# Substitutions in a nanobody directed at KhpA

The target is KhpA, a bacterial RNA-binding protein. The site considered here is a largely helical surface with hydrophobic, polar and basic side chains.

Target sequence: MSHNKHNDDSDLTGLVEYIAKSLVDDPTQVKVRRRDSNNAVILELKVAPQDTGRIIGKGGRVANAIRNLLRVGESDSRSKRVILKIQ

Starting nanobody (VHH) sequence: QVQLVESGGGLVQPGGSLRLSCVDSRSTFEVFMENWYRQAPGKERELVAALVLFKFEFYADSVKGRFTISRDNAKNTVYLQMRDLKPEDTAVYYCNLDGFGEGGENPWGQGTQVTVSS

Computed backbone of the complex, before any changes:
Amino acid sequence: MSHNKHNDDSDLTGLVEYIAKSLVDDPTQVKVRRRDSNNAVILELKVAPQDTGRIIGKGGRVANAIRNLLRVGESDSRSKRVILKIQ
Amino acid sequence: QVQLVESGGGLVQPGGSLRLSCVDSRSTFEVFMENWYRQAPGKERELVAALVLFKFEFYADSVKGRFTISRDNAKNTVYLQMRDLKPEDTAVYYCNLDGFGEGGENPWGQGTQVTVSS
Repeated sequence: MSHNKHNDDSDLTGLVEYIAKSLVDDPTQVKVRRRDSNNAVILELKVAPQDTGRIIGKGGRVANAIRNLLRVGESDSRSKRVILKIQ
Repeated sequence: QVQLVESGGGLVQPGGSLRLSCVDSRSTFEVFMENWYRQAPGKERELVAALVLFKFEFYADSVKGRFTISRDNAKNTVYLQMRDLKPEDTAVYYCNLDGFGEGGENPWGQGTQVTVSS
């Protein structure tokens, strides 16, 4: 888990923040907060209101692509799910 | 109309190498993520590698250190270089794109078969 090219750091917050800042029009309003529960790591992503559609994408496709990356990055070696919530 | 064409598969011995190619003719929407998936018989399709924003590489744990994703922007082509191949890498490999805009279904191509067998 800790050894891969780009996602071997365990900071999922930083990964989501970087991707979101690269996709939005106003990167200064990107905020990511991590919360842990019993069986999940919850990443709460907030962007400027004008950027919400860009982050979700048509049919949720952008959000789902990010969710797929998060599954590949950290969840394989642990039982916890990673949940991305866009606010 | 977007059409993804995978090529480069084949039969190799364990320890061998292959480079898969995916030609991307996406003039109709902006891509932020390019993916390689694979599907072995009787299993669900799984994400193997991703290239995000043409820059950041992500890999499934089972292929880390052996597979490398890359892109040639001039050719609109995404590659998956596979080294030290193992029998468990046997699968049909598919490329797929995630992006913005109205072009939008993410159709699967026919894929390219990789078979690793002694």

The site comprises KhpA Leu15, Tyr18, Ile19, Ser22, Leu23, Arg61, Val62, Ala65, Ile66, Asn68 and Leu69 in helices, with Lys58 and Val72 in loops. Numbering runs sequentially along each chain and follows no antibody scheme. All structures and binding effects described here are computed, not measured. Substitutions are always in the binder, and each variant is compared with its parent, the best design up to that point.

1. Gly103Asp, in CDR3, is predicted to be neutral for binding. Neither the starting design nor the variant can be placed reliably on KhpA, so the added carboxylate cannot be assigned a partner. The starting design remains the parent.

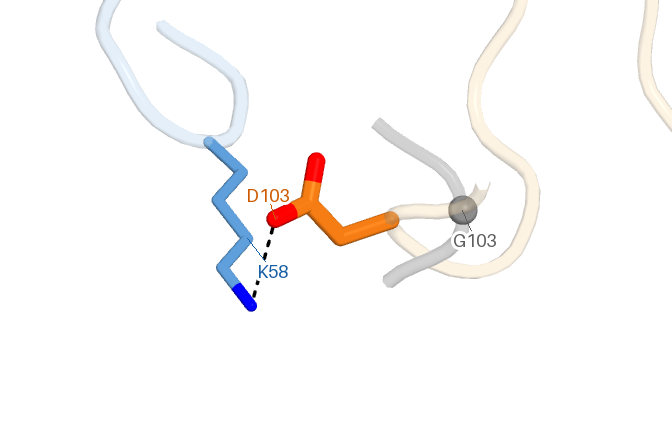
Gly103Asp with KhpA Lys58, showing the old residue in gray, the new side chain in orange and the target in blue. Throughout, dashed lines are the polar contacts of just the one model drawn; some don't hold up in repeat predictions, and the text doesn't count them.

2. Phe32Leu/Leu53Phe/Phe56Leu/Tyr59Ile makes predicted binding weaker. These substitutions exchange aromatic and aliphatic side chains in CDR1 and CDR2. The binding mode is uncertain both before and after, so contacts cannot explain the loss. None is kept.

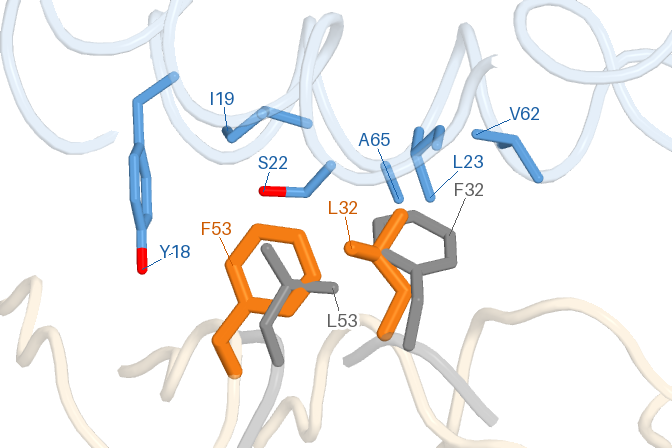
Phe32Leu and Leu53Phe with KhpA Tyr18, Ile19, Leu23 and Val62.

3. For Glu57Gln/Asp98Val, predicted affinity is improved. A defined complex emerges, in which Val98 of CDR3 rests against KhpA Val62 and Ala65, while Gln57 of CDR2 has no consistent partner. Burying aspartate on this nonpolar patch would be costly, so valine is the plausible source of the gain, although the substitutions are not tested separately. This variant becomes the parent.

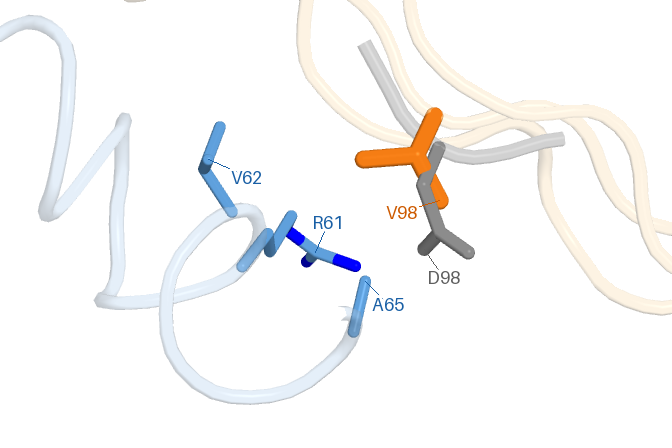
Asp98Val with KhpA Arg61, Val62 and Ala65.

4. Glu102Tyr is computed to be neutral for binding. The CDR3 glutamate has no lasting contact, and the tyrosine only grazes KhpA Lys58 and Arg61. Binder Phe100 gains packing against target Val62, while framework Leu47 loses target Leu69, changes that may offset each other. The parent is retained.

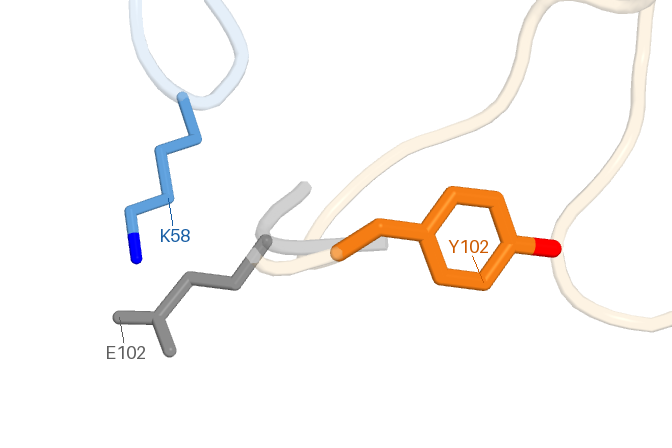
Glu102Tyr with KhpA Lys58.

5. Ala50Ser/Val52Ile/Phe56Tyr/Gly101Trp makes modelled binding weaker. In the parent, CDR2 Val52 sits against KhpA Ile19 and Leu69, Ala50 brushes Leu69, and Phe56 is unengaged. Gly101 of CDR3 just reaches target Lys58. The variant has no reliable placement. Extra bulk or polarity near Leu69 could be responsible, but no substitution is isolated.

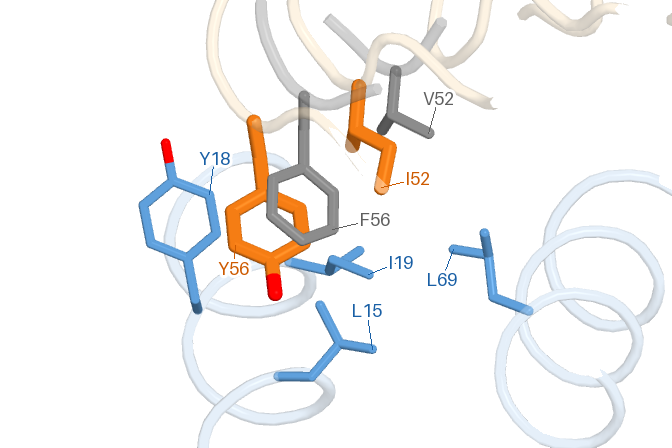
Val52Ile and Phe56Tyr with KhpA Leu15, Tyr18, Ile19 and Leu69.

6. For Val98Trp/Gly101His/Glu102Tyr/Gly104Gln, expected affinity is compromised. Every substitution enlarges a CDR3 residue, and the complex becomes ill defined. Tryptophan may be too large for the space valine fills beside KhpA Val62 and Ala65. Replacing the glycines near target Lys58 and Arg61 may also restrict the loop.

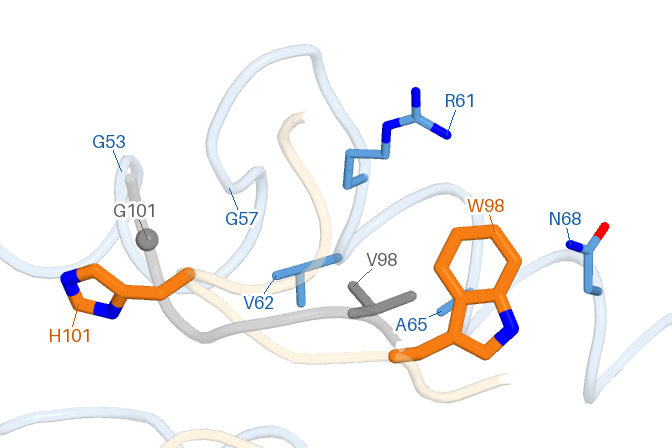
Val98Trp and Gly101His with KhpA Arg61, Val62, Ala65 and Asn68.

7. Val52Tyr/Phe58Val/Gly101Asn/Glu102Asp is predicted to be unfavorable for binding. In the parent, Val52 and Phe58 of CDR2 both lie against KhpA Leu69, whereas the two CDR3 positions make little or no contact. Enlarging one CDR2 residue while shrinking the other may spoil their joint fit, though the variant's placement is too uncertain to confirm this.

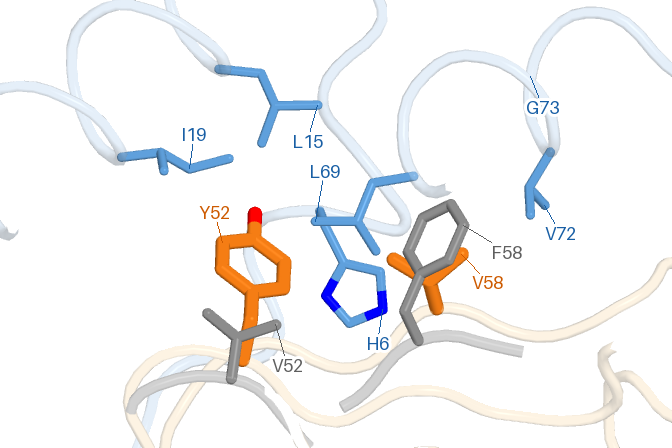
Phe58Val and Val52Tyr with KhpA Leu15, Ile19, Leu69 and Val72.

8. Val98Leu/Gly99Pro/Phe100Lys/Gly104Ser leaves computed binding about the same. In CDR3, packing by Val98 gives way to a glancing contact with KhpA Ala65, and Lys100 merely brushes target Ser22, whereas phenylalanine rests on Leu23. Framework Tyr37 loses its hydrogen bond to target Asn68, and Leu47 loses target Leu69. These losses do not explain the neutral outcome. The parent is unchanged.

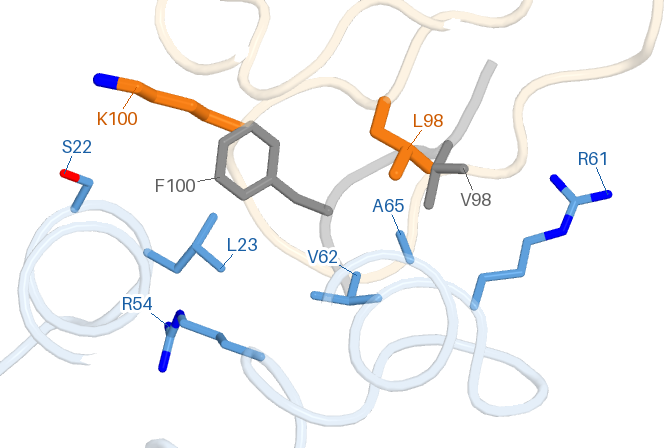
Val98Leu and Phe100Lys with KhpA Ser22, Leu23, Val62 and Ala65.

9. For Phe32Gly/Leu53Phe/Phe100Ile/Gly101Asp, predicted affinity is severely compromised. In the parent, Phe32 of CDR1 occupies a hydrophobic patch formed by KhpA Ile19, Leu23, Val62 and Ile66, while Leu53 and Phe100 meet target Ser22 and Leu23, respectively. The variant has no defined binding mode. Removal of the Phe32 ring is a likely cause, though the other substitutions may contribute.

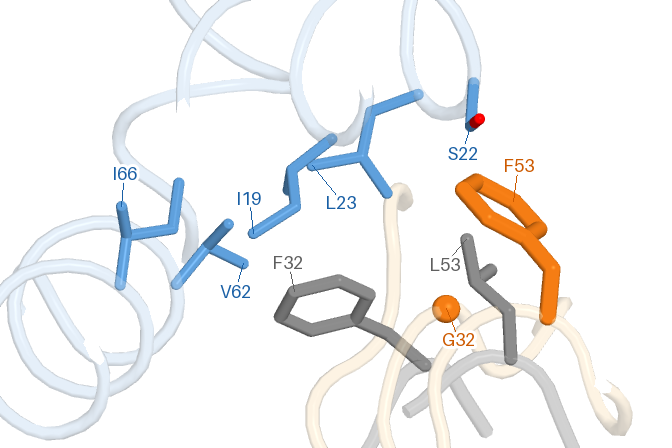
Leu53Phe and Phe32Gly with KhpA Ile19, Ser22, Leu23, Val62 and Ile66.

10. Thr28Ile/Phe54Gly/Phe56Leu/Glu102Tyr is predicted to be favorable for binding. None of the replaced residues engages KhpA consistently. Now Leu56 of CDR2 lies against target Tyr18 and Tyr102 of CDR3 against Arg61, while Ile28 and Gly54 remain unengaged. Since Glu102Tyr alone is neutral in variant 4, the gain appears to need at least one of its companions, perhaps Leu56. This variant becomes the parent.

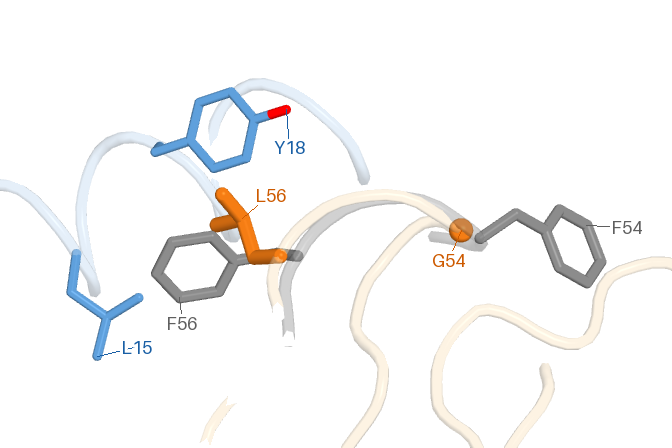
Phe56Leu and Phe54Gly with KhpA Leu15 and Tyr18.

11. Phe32Tyr/Phe58Tyr/Phe100Tyr/Gly103Thr makes predicted binding weaker. Tyr32 and Tyr58 keep their hydrophobic partners, but Tyr100 leaves KhpA Leu23 and Val62 and lies against Gly53 and Arg54. Thr103 makes only marginal contact. Target Arg54 gains a hydrogen bond from Tyr32 and a salt bridge from binder Glu30. These polar additions apparently cannot repay the lost packing or the cost of placing hydroxyls on nonpolar surface.

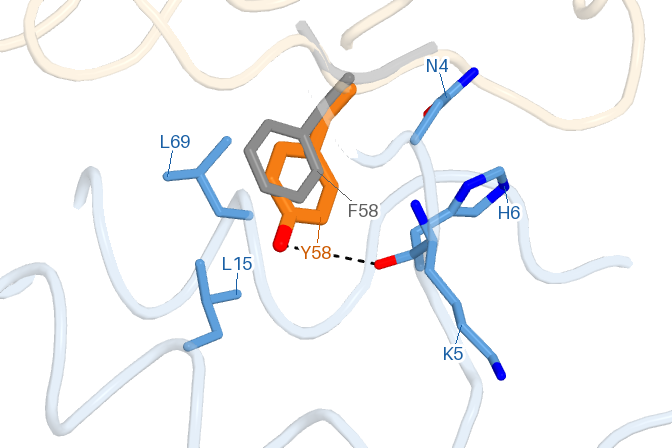
Phe58Tyr with KhpA His6, Leu15 and Leu69.

12. For Val52Thr/Leu97Thr/Gly104Ala/Asn106Leu, modelled affinity is compromised. Threonine resembles valine in shape but is polar, and at position 52 it only skims KhpA Ile19 and Leu69. Position 97 loses its backbone hydrogen bond to target Arg61, binder Leu53 loses target Tyr18, and Ala104 and Leu106 make little or no contact. The losses seem to outweigh broader packing by binder Phe32.

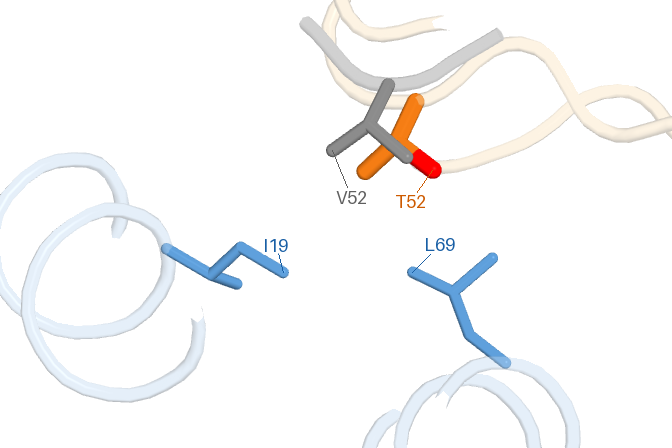
Val52Thr with KhpA Ile19 and Leu69.

13. Phe58Ile is computed to be favorable for binding. Both side chains contact KhpA Leu15 and Leu69 from CDR2, so those partners alone do not explain the gain. A branched aliphatic residue may fit the leucines better than a flat ring. Here the effect belongs to a single substitution, which is carried forward.

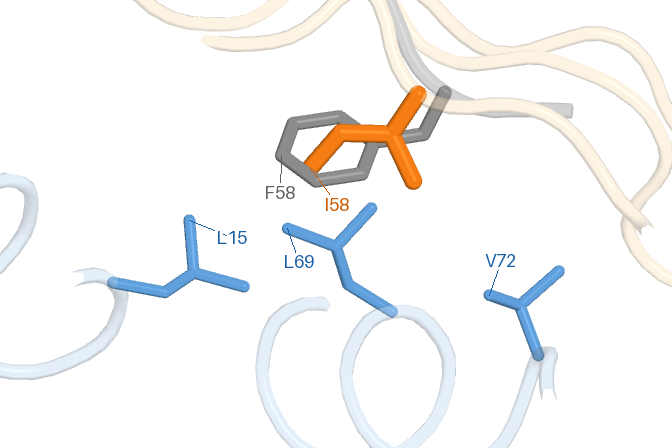
Phe58Ile with KhpA Leu15, Leu69 and Val72.

14. Phe32Pro/Gly104Ile makes expected binding much weaker. Pro32 retains KhpA Leu23 but no longer reaches Val62. CDR2 also loosens, with Val52 losing target Ile19 and Leu69, and Leu53 losing Tyr18. Position 104 keeps its backbone hydrogen bond to target Arg61, which suggests that the short, rigid proline is the more damaging change.

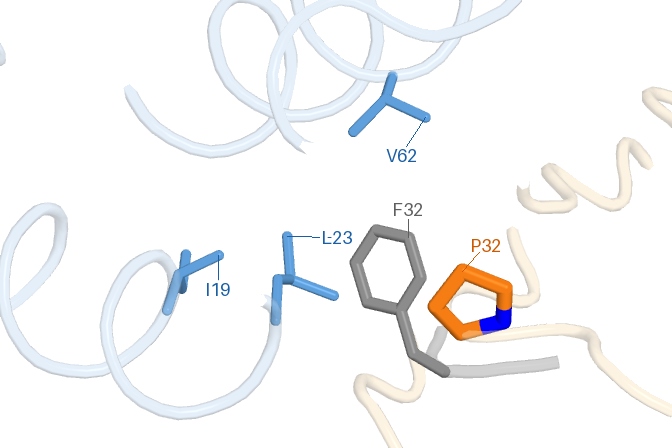
Phe32Pro with KhpA Ile19, Leu23 and Val62.

15. For Met33Val/Gly99Ile/Gly101Asp/Gly103Asp, predicted affinity is improved. CDR1 position 33 shifts its contact from KhpA Ala65 to Leu69, and neighboring Phe32 extends onto Ile19, Ala65 and Ile66. In CDR3, Ile99 gains a backbone hydrogen bond to target Arg61 and Asp103 a salt bridge to Lys58, while Asp101 has no partner. Binder Leu53 loses target Tyr18. Gly103Asp is neutral in variant 1, so any benefit from it probably requires an already positioned loop. All four substitutions enter the parent.

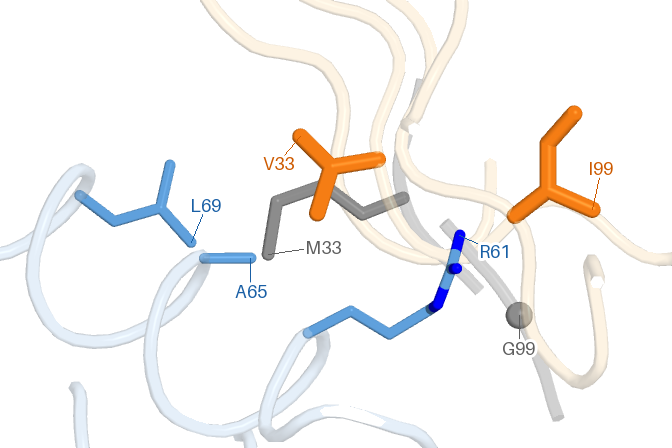
Met33Val and Gly99Ile with KhpA Arg61, Ala65 and Leu69.

16. Phe32Tyr/Ile99Thr is predicted to be strongly unfavorable for binding. Of the hydrophobic patch covered by Phe32, tyrosine retains only KhpA Leu23. Binder positions 99 and 106 lose their hydrogen bonds to target Arg61, and Asp103 loses its salt bridge to Lys58. Together with variant 11, this suggests that the patch accommodates a hydroxyl poorly, although neither variant isolates it.

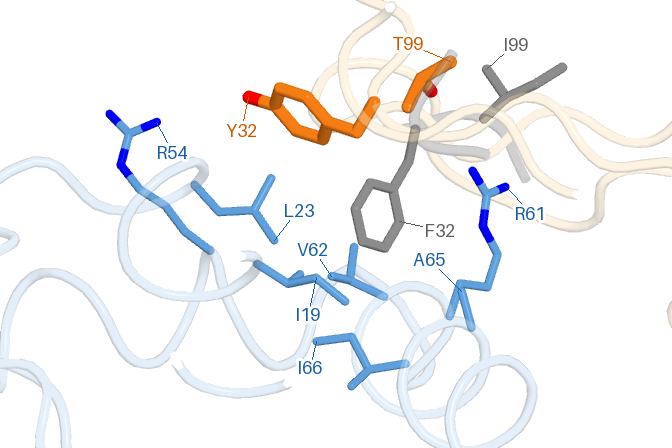
Phe32Tyr and Ile99Thr with KhpA Ile19, Leu23, Arg61 and Val62.

17. Asp103Arg/Gly104Val makes computed binding weaker. The salt bridge to KhpA Lys58 disappears, and Arg103 finds no stable partner. Val104 preserves the backbone hydrogen bond to target Arg61, so charge reversal beside a basic surface is the likelier cause. New contacts from binder Val98, Asp101 and Tyr102 do not appear to compensate.

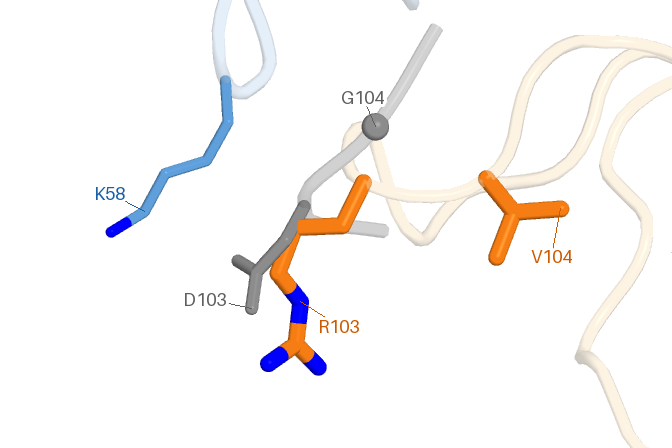
Gly104Val and Asp103Arg with KhpA Lys58.

18. For Glu105Pro, predicted affinity is essentially unaltered. Neither residue makes sustained contact with KhpA, and this CDR3 position seems to tolerate both loss of charge and a constrained backbone. The parent is retained.

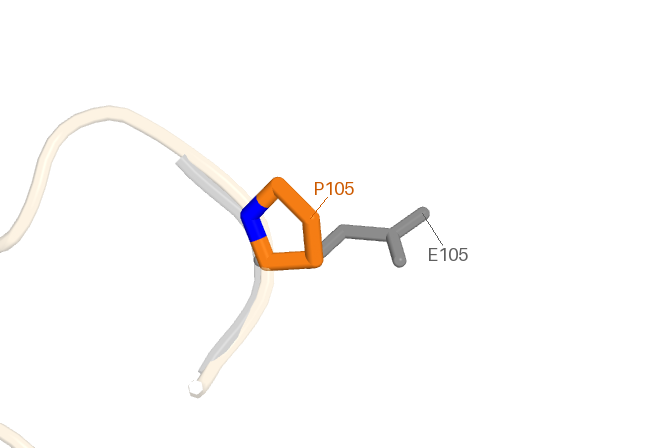
Glu105Pro, with no target residue near enough to be drawn.

19. Phe32Asn/Ile58Asn/Tyr102Phe/Asn106Ala is expected to be strongly unfavorable for binding. Polar amides replace the ring on the central hydrophobic patch and the isoleucine against KhpA Leu15, Leu69 and Val72. Alanine also removes the Asn106 side chain, at a position that hydrogen-bonds to target Arg61, whereas Tyr102 bonds through its backbone. The complex is no longer reliably defined, plausibly because both hydrophobic anchors are gone.

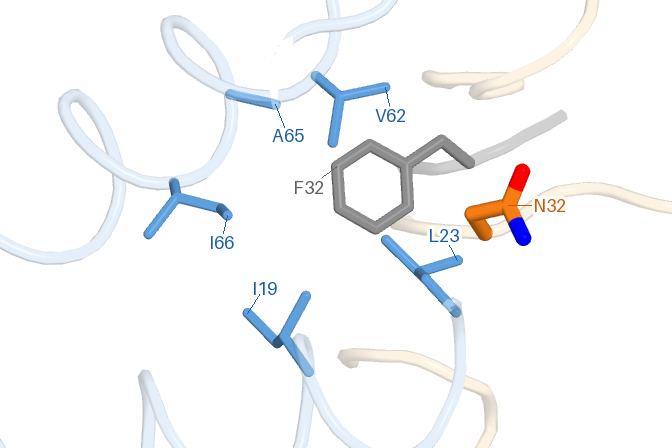
Phe32Asn with KhpA Ile19, Leu23, Val62, Ala65 and Ile66.

The best design is variant 15. It carries Thr28Ile/Met33Val/Phe54Gly/Phe56Leu/Glu57Gln/Phe58Ile/Asp98Val/Gly99Ile/Gly101Asp/Glu102Tyr/Gly103Asp and is predicted to bind far better than the starting design, with moderate confidence in the modelled interface.

Final sequence: QVQLVESGGGLVQPGGSLRLSCVDSRSIFEVFVENWYRQAPGKERELVAALVLGKLQIYADSVKGRFTISRDNAKNTVYLQMRDLKPEDTAVYYCNLVIFDYDGENPWGQGTQVTVSS

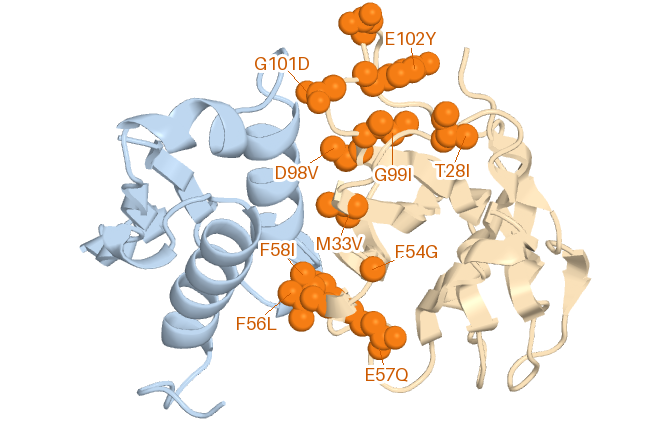
The final complex, with KhpA in pale blue, the nanobody in pale orange and side chains that differ from the start as orange spheres.

The predictions favor a binder that covers the hydrophobic face of the KhpA helices with nonpolar side chains. Binder Phe32 is central, lying against target Ile19, Leu23, Val62, Ala65 and Ile66. It is never changed alone, but every variant replacing it fares worse, and all the largest losses are among them. Aliphatic residues are favored around it: Val33, Val52 and Ile58 converge on target Leu69, Leu56 meets Tyr18, and Val98 meets Ala65. The evidence is cleanest for isoleucine over phenylalanine at position 58. Binder Phe100 adds packing on target Leu23 and Val62, though one neutral variant does without it.

At the basic edge of the site, the predictions favor an acidic residue at binder position 103 facing target Lys58, and a CDR3 that hydrogen-bonds to Arg61 through Asn106 and the backbone of residues 99, 102 and 104. On the evidence of combined substitutions, they disfavor smaller or more polar residues at position 32, larger or polar residues at 52, polar residues at 58, aspartate or tryptophan at 98, and positive charge at 103.